Nanobody variants against large ribosomal subunit protein uL22c

The target is large ribosomal subunit protein uL22c: MILSLNSPNVAVPTAKYIRMSPSKIQRVLNQIRGKSYKESLMILEFMPYAACKPVLQAVQSAGANAQHNKGINKNDLVVSLASVDNGPVLRRFRPRAQGRGFKIQKFTSHIRIGVQKQVNF

The starting nanobody, numbered sequentially rather than by an antibody scheme: QLQLVESGGGLVQAGGSMRLSCAASGSVSDYLMGWHRQAPGKQRELVAAIFSDLIYYDDSVKGRFTISRDNTKNTVYLQMNSLKVEDTAVYYCARKRLVSDDRIYWGQGTQVTVSS

Co-folded model of the target and the binder:
Amino acid sequence: MILSLNSPNVAVPTAKYIRMSPSKIQRVLNQIRGKSYKESLMILEFMPYAACKPVLQAVQSAGANAQHNKGINKNDLVVSLASVDNGPVLRRFRPRAQGRGFKIQKFTSHIRIGVQKQVNF
Amino acid sequence: QLQLVESGGGLVQAGGSMRLSCAASGSVSDYLMGWHRQAPGKQRELVAAIFSDLIYYDDSVKGRFTISRDNTKNTVYLQMNSLKVEDTAVYYCARKRLVSDDRIYWGQGTQVTVSS
């Protein structure tokens, strides 16, 4: 199997350092993978999950990049790549008054949204 | 000013069918229309949506539920077949302009209870 991250007519923006766990984002990505650009917007606008906002912004960015850079009408696009990776886990120690601090873990994620022109037969 | 009024909810045995209606005081054409549900102790979730000729279903209801609309009556329907106990929830009709900062308009909700 050959993996291609950059197919012809694919714009693949990455949204990095999203302060949200990958599993919360994956649930949203699974609903839009393989959907047309317009279907993806309709799903993301209505789903009541916090993860929808950064995913929506990434999808809109992918569409804008494809239209601006390659002249592809957004209505001809499909979400061909929708993935999330672990970002850095930020561990912090917060020493405050009283001398005792505590550890804070801040999970981050990287979102990749790729679009391509719909294949006509 | 927009009003969305749900009807058709009630008690039904598992395996049964029920049809929900959402009457809008304004147009439903050219809007994102949909059904959400909220089970006790859970967050509200999207069940089905319709925009123009595009239809979305949550995986948990796909093949069992059908969303439709009648633009002349400004009404959206949810036909629910093969109902399961986990479909028990308050069902809300919703309307929103696609790709806008406009808020989602919600109906008051209608209770659907599926007994085993």

All structures and binding effects here are computed, not measured, and may be mistaken.

The first candidate combines L32F in CDR1 with I50L in CDR2, and predicted binding is much weaker than for the start. Binder L32 originally rests against target M42 and F46, while I50 only grazes M42. The variant cannot be placed reliably on the target. A ring at position 32 may crowd the interface, but the two changes cannot be judged separately. Neither is kept.

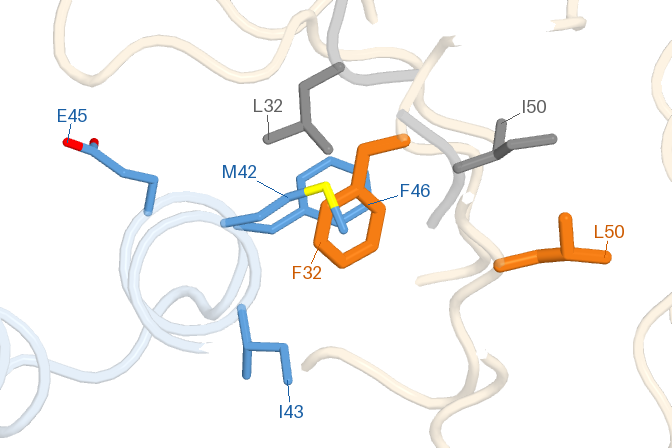
Close-up of L32F and I50L, with old side chains in gray, new ones in orange, and target M42, I43, E45 and F46 in blue. In every panel, a dashed line is a polar contact in that particular model; the text goes by what most predictions agree on, which may be fewer bonds.

V99G, in CDR3, is expected to enhance affinity. The valine makes only marginal contact with target L41, E45 and Q60, whereas the glycine forms a hydrogen bond to E45 through its own backbone. Removing a branched side chain probably lets the loop turn its main chain toward the glutamate, at little cost in packing. This becomes the best design so far, and G99 is carried forward.

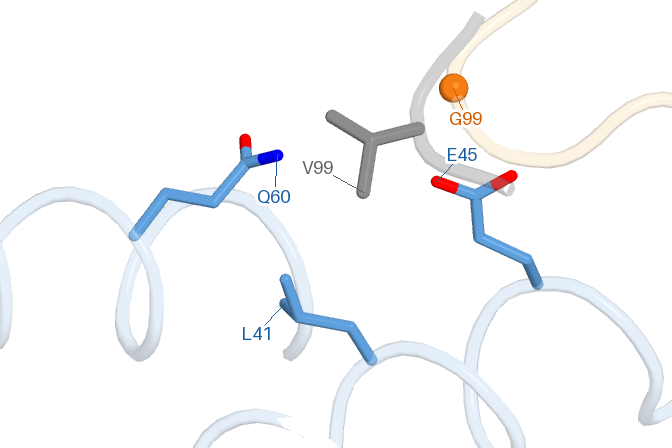
V99G beside target L41, E45 and Q60.

With I104H in CDR3, computed binding goes down relative to the best design so far. The isoleucine lies against target F46. Histidine keeps that contact and adds a hydrogen bond to the backbone of target E45, but the bond may not repay the cost of taking a polar ring out of water next to a phenylalanine. I104 stays.

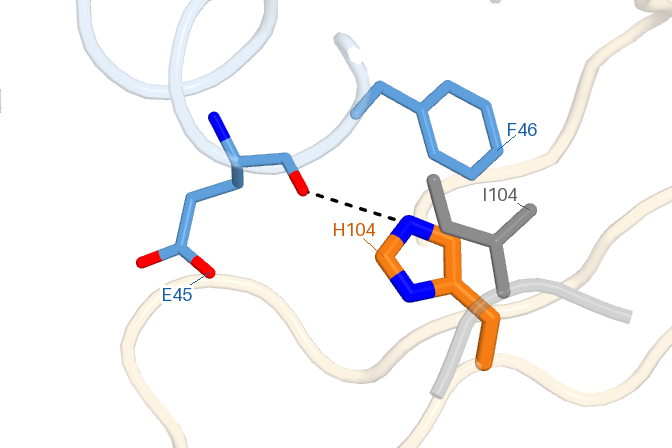
I104H with target E45 and F46.

The CDR3 change R95V is disfavored by the calculation. Both arginine and valine have only glancing contact with target F46, so the contacts do not explain the loss. An effect on the shape of the loop is possible, and the arginine is retained.

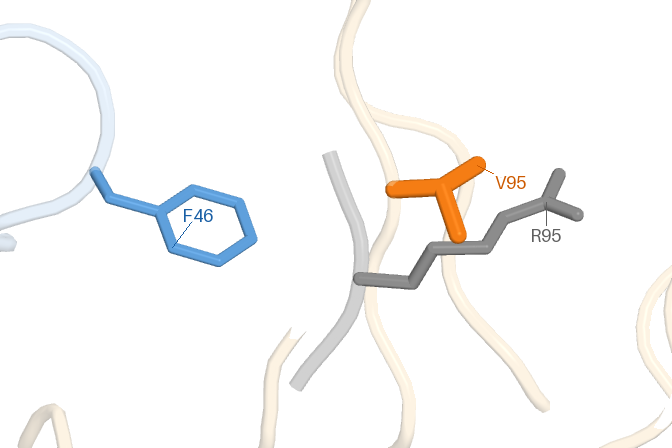
R95V near target F46.

Pairing L32D in CDR1 with L54I in CDR2 is predicted to impair binding. The aspartate still meets target F46 but loses the leucine's contact with M42. At binder position 54, leucine reaches target K38 and M42, while isoleucine reaches only M42. Both changes thin the packing against the target helix, and one also puts a charge beside a nonpolar surface. Either could account for the result, and both are dropped.

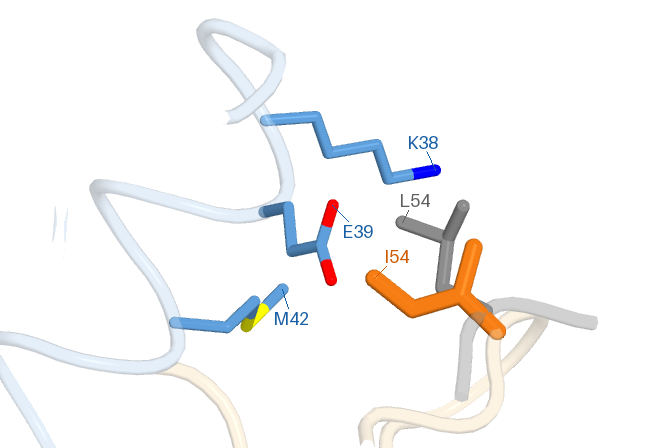
L54I with target K38, E39 and M42.

The next candidate carries L32I in CDR1 and Y56F in CDR2, and predicted binding is stronger. Isoleucine preserves the contacts with target M42 and F46. Phenylalanine gives up the tyrosine's hydrogen bond to target Q31 and instead lies against that residue, while still touching target I43. Elsewhere, binder F51 gains contact with target K38, and binder L98 with target L41. The surfaces may fit more closely overall, though neither change can be credited alone. Both join G99 in the best design so far.

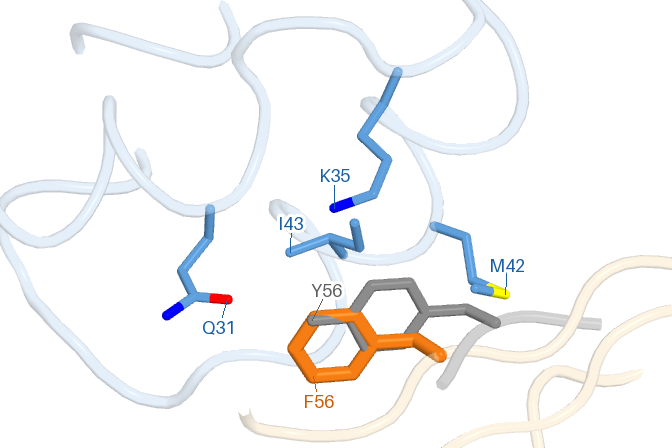
Y56F among target Q31, K35, M42 and I43.

Shortening the new CDR1 residue with I32V is expected to reduce affinity. Valine touches target M42 and F46 just as isoleucine does, so no partner is lost. With one carbon fewer, it probably fills the space beside them less completely. I32 stays.

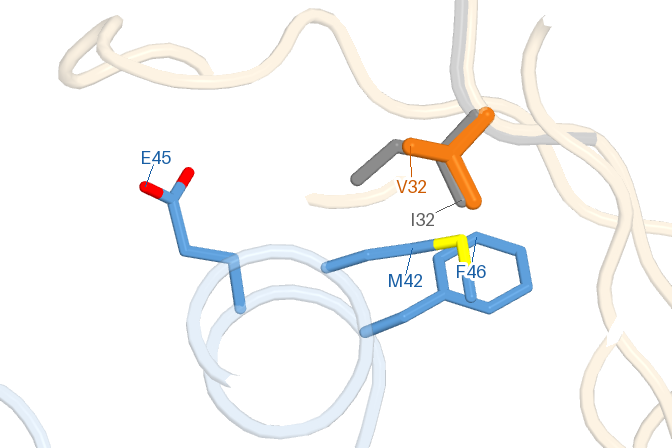
I32V with target M42, E45 and F46.

For A94Y, at the base of CDR3, computed binding goes down sharply. The small alanine sits against target F46, but the tyrosine hardly reaches it, and the nanobody shifts on the target. Binder H36 loses both its packing with F46 and its hydrogen bond to that residue's backbone, and binder I32 leaves target M42. New contacts form from binder I32, S52 and F56 to target E45, K38 and F46, respectively, without making up the loss. The likely cause is a ring too large for the space around F46, and the change is set aside.

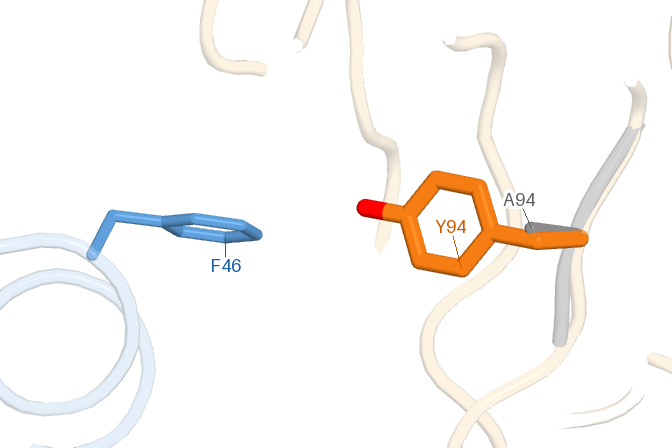
A94Y and target F46, with the earlier binder laid onto the new pose.

A94E, at the same position, is strongly disfavored by the calculation. No dependable bound arrangement emerges, so the glutamate's contacts are unknown. It brings bulk and charge to the spot where a methyl group meets target F46. Taken with the tyrosine result, this suggests that size is the shared problem, and alanine is kept.

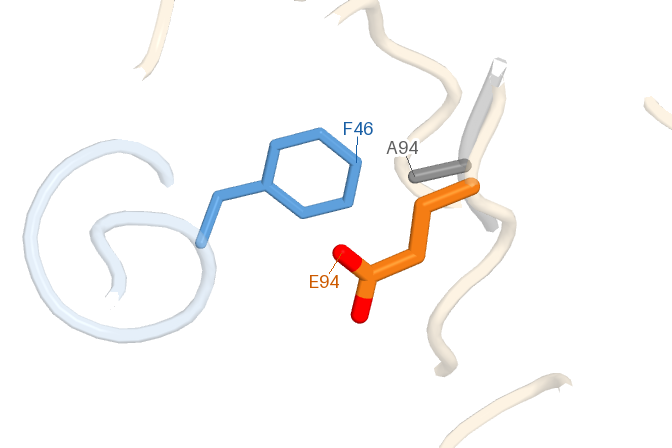
A94E near target F46.

Predicted binding is weaker with F56L in CDR2. The phenylalanine covers target Q31 and I43, while leucine keeps I43 and trades Q31 for E39 and M42. Target P48 passes from binder H36 to I104 and W106, and the backbone of binder R44 gains a hydrogen bond to target Y49. Since these additions do not rescue the candidate, a flat ring seems to suit this patch better than a branched chain. F56 remains.

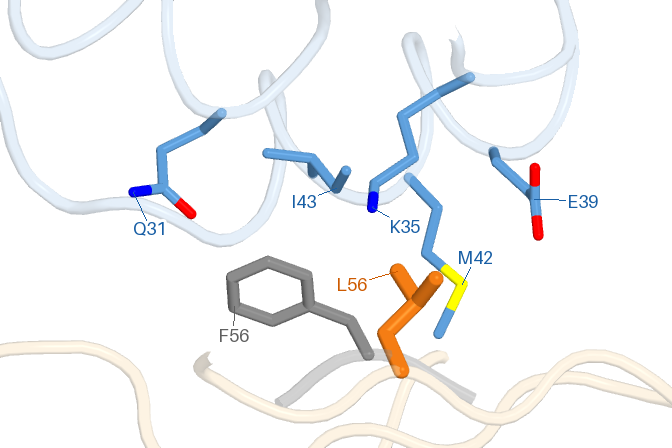
F56L among target Q31, K35, E39, M42 and I43.

L54K, also in CDR2, is predicted to impair binding. Leucine touches target K38, E39 and M42. Lysine keeps E39 and M42 but loses K38, and it forms no salt bridge with the glutamate. Its charge may be unwelcome near the target's own lysine, whose hydrocarbon stem offers leucine a surface to rest on. The change is not kept.

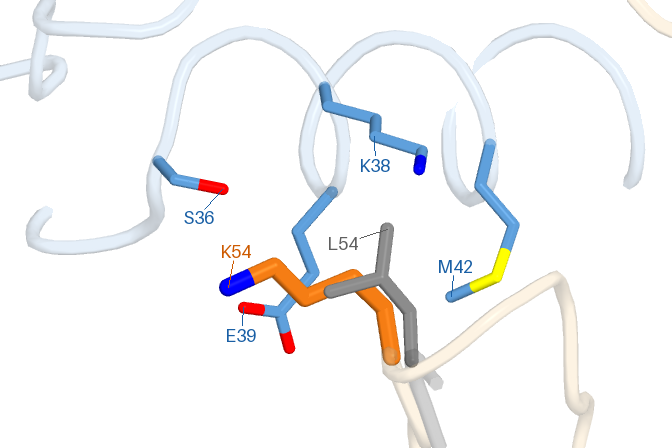
L54K with target S36, K38, E39 and M42.

I32D, made alone in CDR1, is expected to reduce affinity greatly. Where isoleucine nestles against target M42 and F46, aspartate only brushes F46. The losses spread: binder F51 parts from target K38, binder L98 parts from target L41, and the salt bridge between binder K96 and target E45 breaks. A short, charged side chain appears to be a poor match for this nonpolar patch, which also fits the earlier candidate containing L32D. Isoleucine is retained.

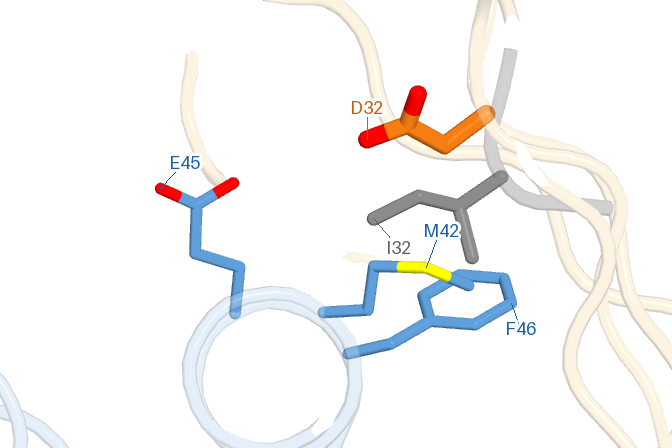
I32D beside target M42, E45 and F46.

With L98R and G99R together in CDR3, computed binding is about unchanged. Binder L98 contacts target L41 and E45, whereas R98 contacts M42 and E45 and forms a salt bridge with the latter. Binder K96 loses its own bridge to E45, so one charge pair seems simply to replace another. R99 keeps the backbone hydrogen bond to E45, which therefore does not strictly require glycine. Gains elsewhere, including a hydrogen bond from binder D58 to target Q31, come with lost packing at binder F51 and L54. Neither arginine is carried forward.

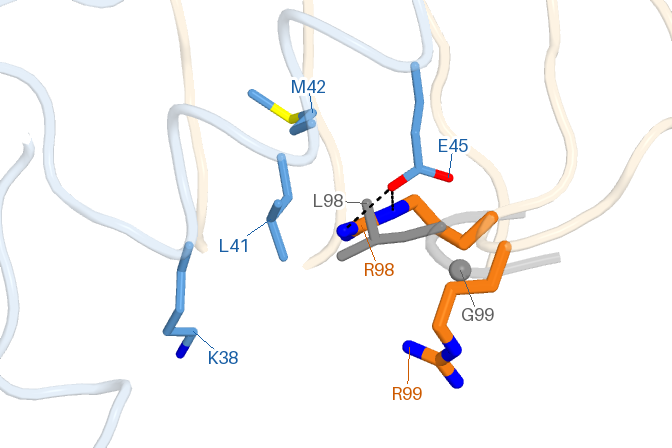
L98R and G99R with target K38, L41, M42 and E45.

The calculation neither favors nor disfavors L98W. Tryptophan keeps the leucine's contacts with target L41 and E45 and extends to K38 and M42, but binder F51 loses those same two residues. The large ring may just take over surface that is already covered. Added contacts from binder R44, F56 and D58 bring no clear net benefit, and L98 stays.

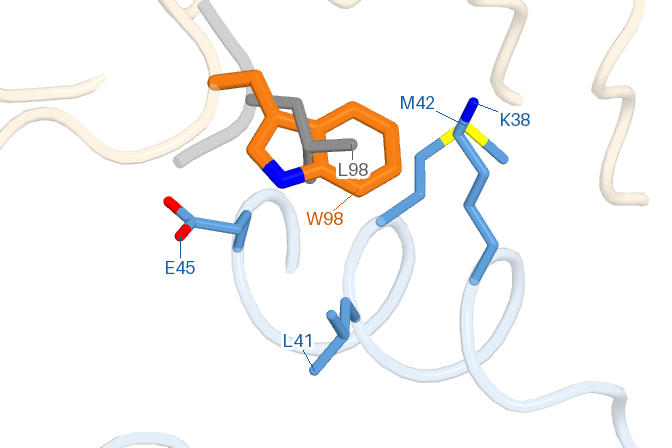
L98W with target K38, L41, M42 and E45.

M33L in CDR1 leaves predicted binding much the same. Both side chains have minimal contact with target F46, so this conservative exchange probably matters little to the interface. Binder W106 picks up target P48 while binder L98 slips off target E45. The best design so far keeps its methionine.

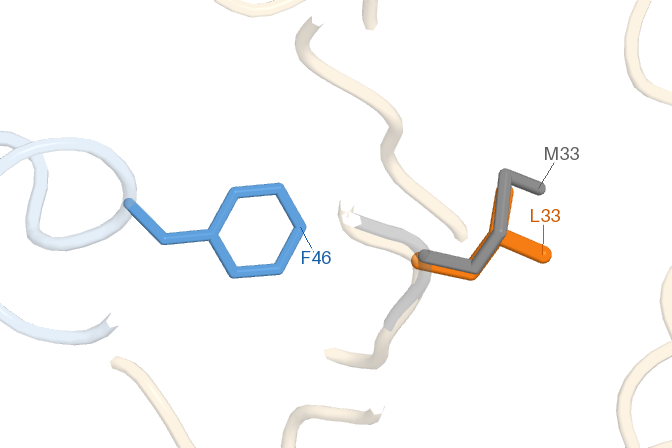
M33L near target F46.

F51Y in CDR2 is expected to have little effect on affinity. Either ring lies across target K38 and M42, and the added hydroxyl finds no hydrogen bond partner on the target. Binder W106 again gains contact with target P48. The ring itself appears to do the work at position 51, and the phenylalanine remains.

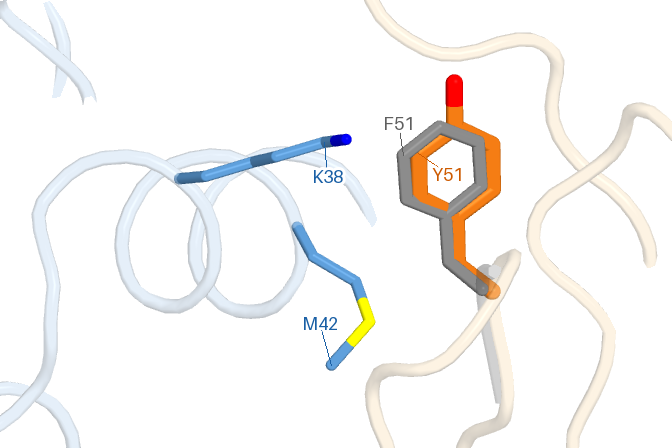
F51Y beside target K38 and M42.

When F56S in CDR2 is combined with K96N in CDR3, computed binding goes down. Serine keeps target I43, loses Q31, and both touches and hydrogen bonds to E39. Asparagine stays against target F46 but replaces the lysine's salt bridge to E45 with a hydrogen bond to that residue's backbone. Binder F51 also loses target K38, and contacts rearrange around target P48 and Y49. The new hydrogen bonds seem a poor exchange for an aromatic ring and a charge pair, though each change's share is unknown. Both are discarded.

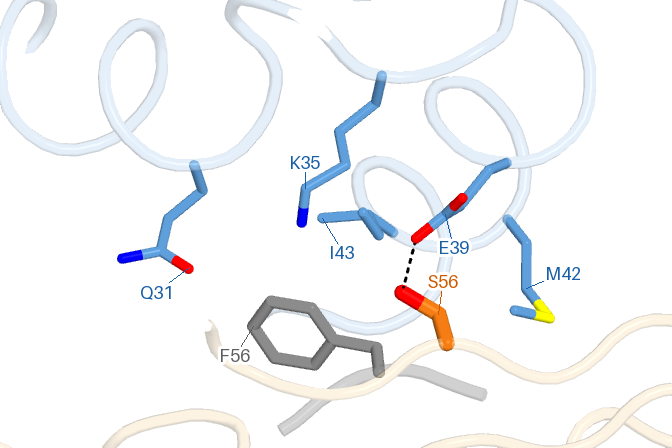
F56S among target Q31, K35, E39, M42 and I43.

A candidate with G34I in CDR1 and G99H in CDR3 is predicted to impair binding severely. Before the changes, binder G34 just skims target F46, and the backbone of G99 bonds to target E45. Afterward, the complex is too uncertain for contacts to be read. Position 99 accepts arginine in an earlier pair, so crowding near F46 by the new isoleucine is a plausible cause, but it is not tested alone. Both glycines stay.

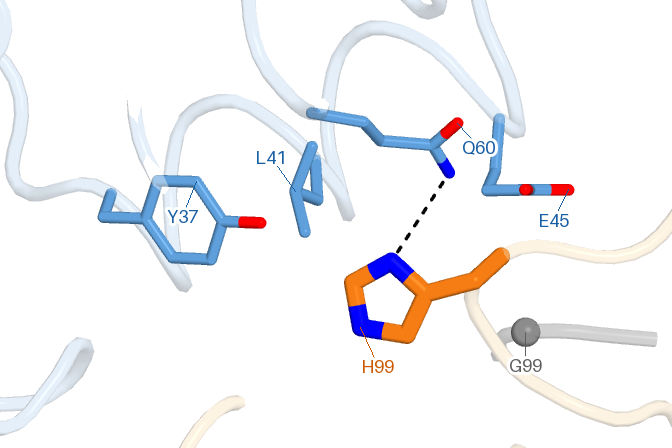
G99H with target Y37, L41, E45 and Q60.

F56W in CDR2 together with K96F in CDR3 makes predicted binding far weaker. Binder F56 otherwise lies on target Q31 and I43, while binder K96 pairs with target E45 and touches F46. The variant has no trustworthy placement. Phenylalanine cannot form the salt bridge, and tryptophan may be too large for its patch, but these effects cannot be told apart. Neither change is kept.

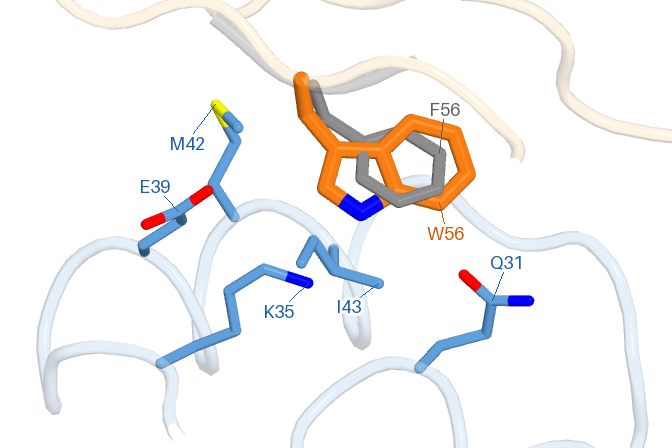
F56W with target Q31, K35, E39, M42 and I43, the variant laid onto the earlier design's pose.

The best design overall carries L32I, Y56F and V99G. Its predicted binding is much stronger than that of the start, and its interface is modelled with moderate confidence.

Its sequence is: QLQLVESGGGLVQAGGSMRLSCAASGSVSDYIMGWHRQAPGKQRELVAAIFSDLIFYDDSVKGRFTISRDNTKNTVYLQMNSLKVEDTAVYYCARKRLGSDDRIYWGQGTQVTVSS

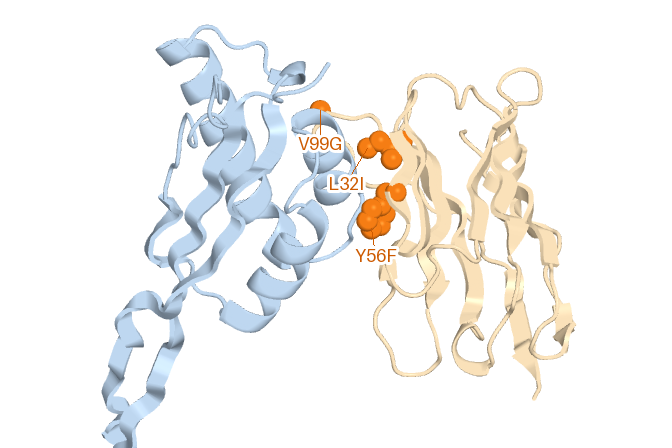
The whole final complex, with the target in pale blue, the binder in pale orange, and side chains that differ from the start as orange spheres.

The predictions favor a binder that encloses target F46 in a close, largely nonpolar pocket. Binder I32, H36, L46, A49, A94, K96 and I104 all meet this ring, and framework H36 also hydrogen bonds to its backbone. Position 94 does best as a small alanine, position 104 prefers isoleucine to histidine, and position 32 suits an aliphatic side chain larger than valine.

Along the neighboring helical surface, the predictions favor hydrophobic cover from CDR2: an aromatic ring at binder position 51 and leucine at 54 over target K38 and M42, and phenylalanine at 56 over target Q31 and I43. In CDR3, they favor engaging target E45 with a positive side chain, as K96 provides, and with the backbone at position 99, where glycine does better than valine. Binder position 98 is more tolerant, with leucine and tryptophan faring alike.

The changes to avoid, by these calculations, are bulk at position 94, a negative charge in the pocket around target F46, lysine at 54 and a smaller side chain at 56. Extra hydrogen bonds or a broader side chain bring no predicted gain here when they replace nonpolar packing or displace a contact that the binder already makes.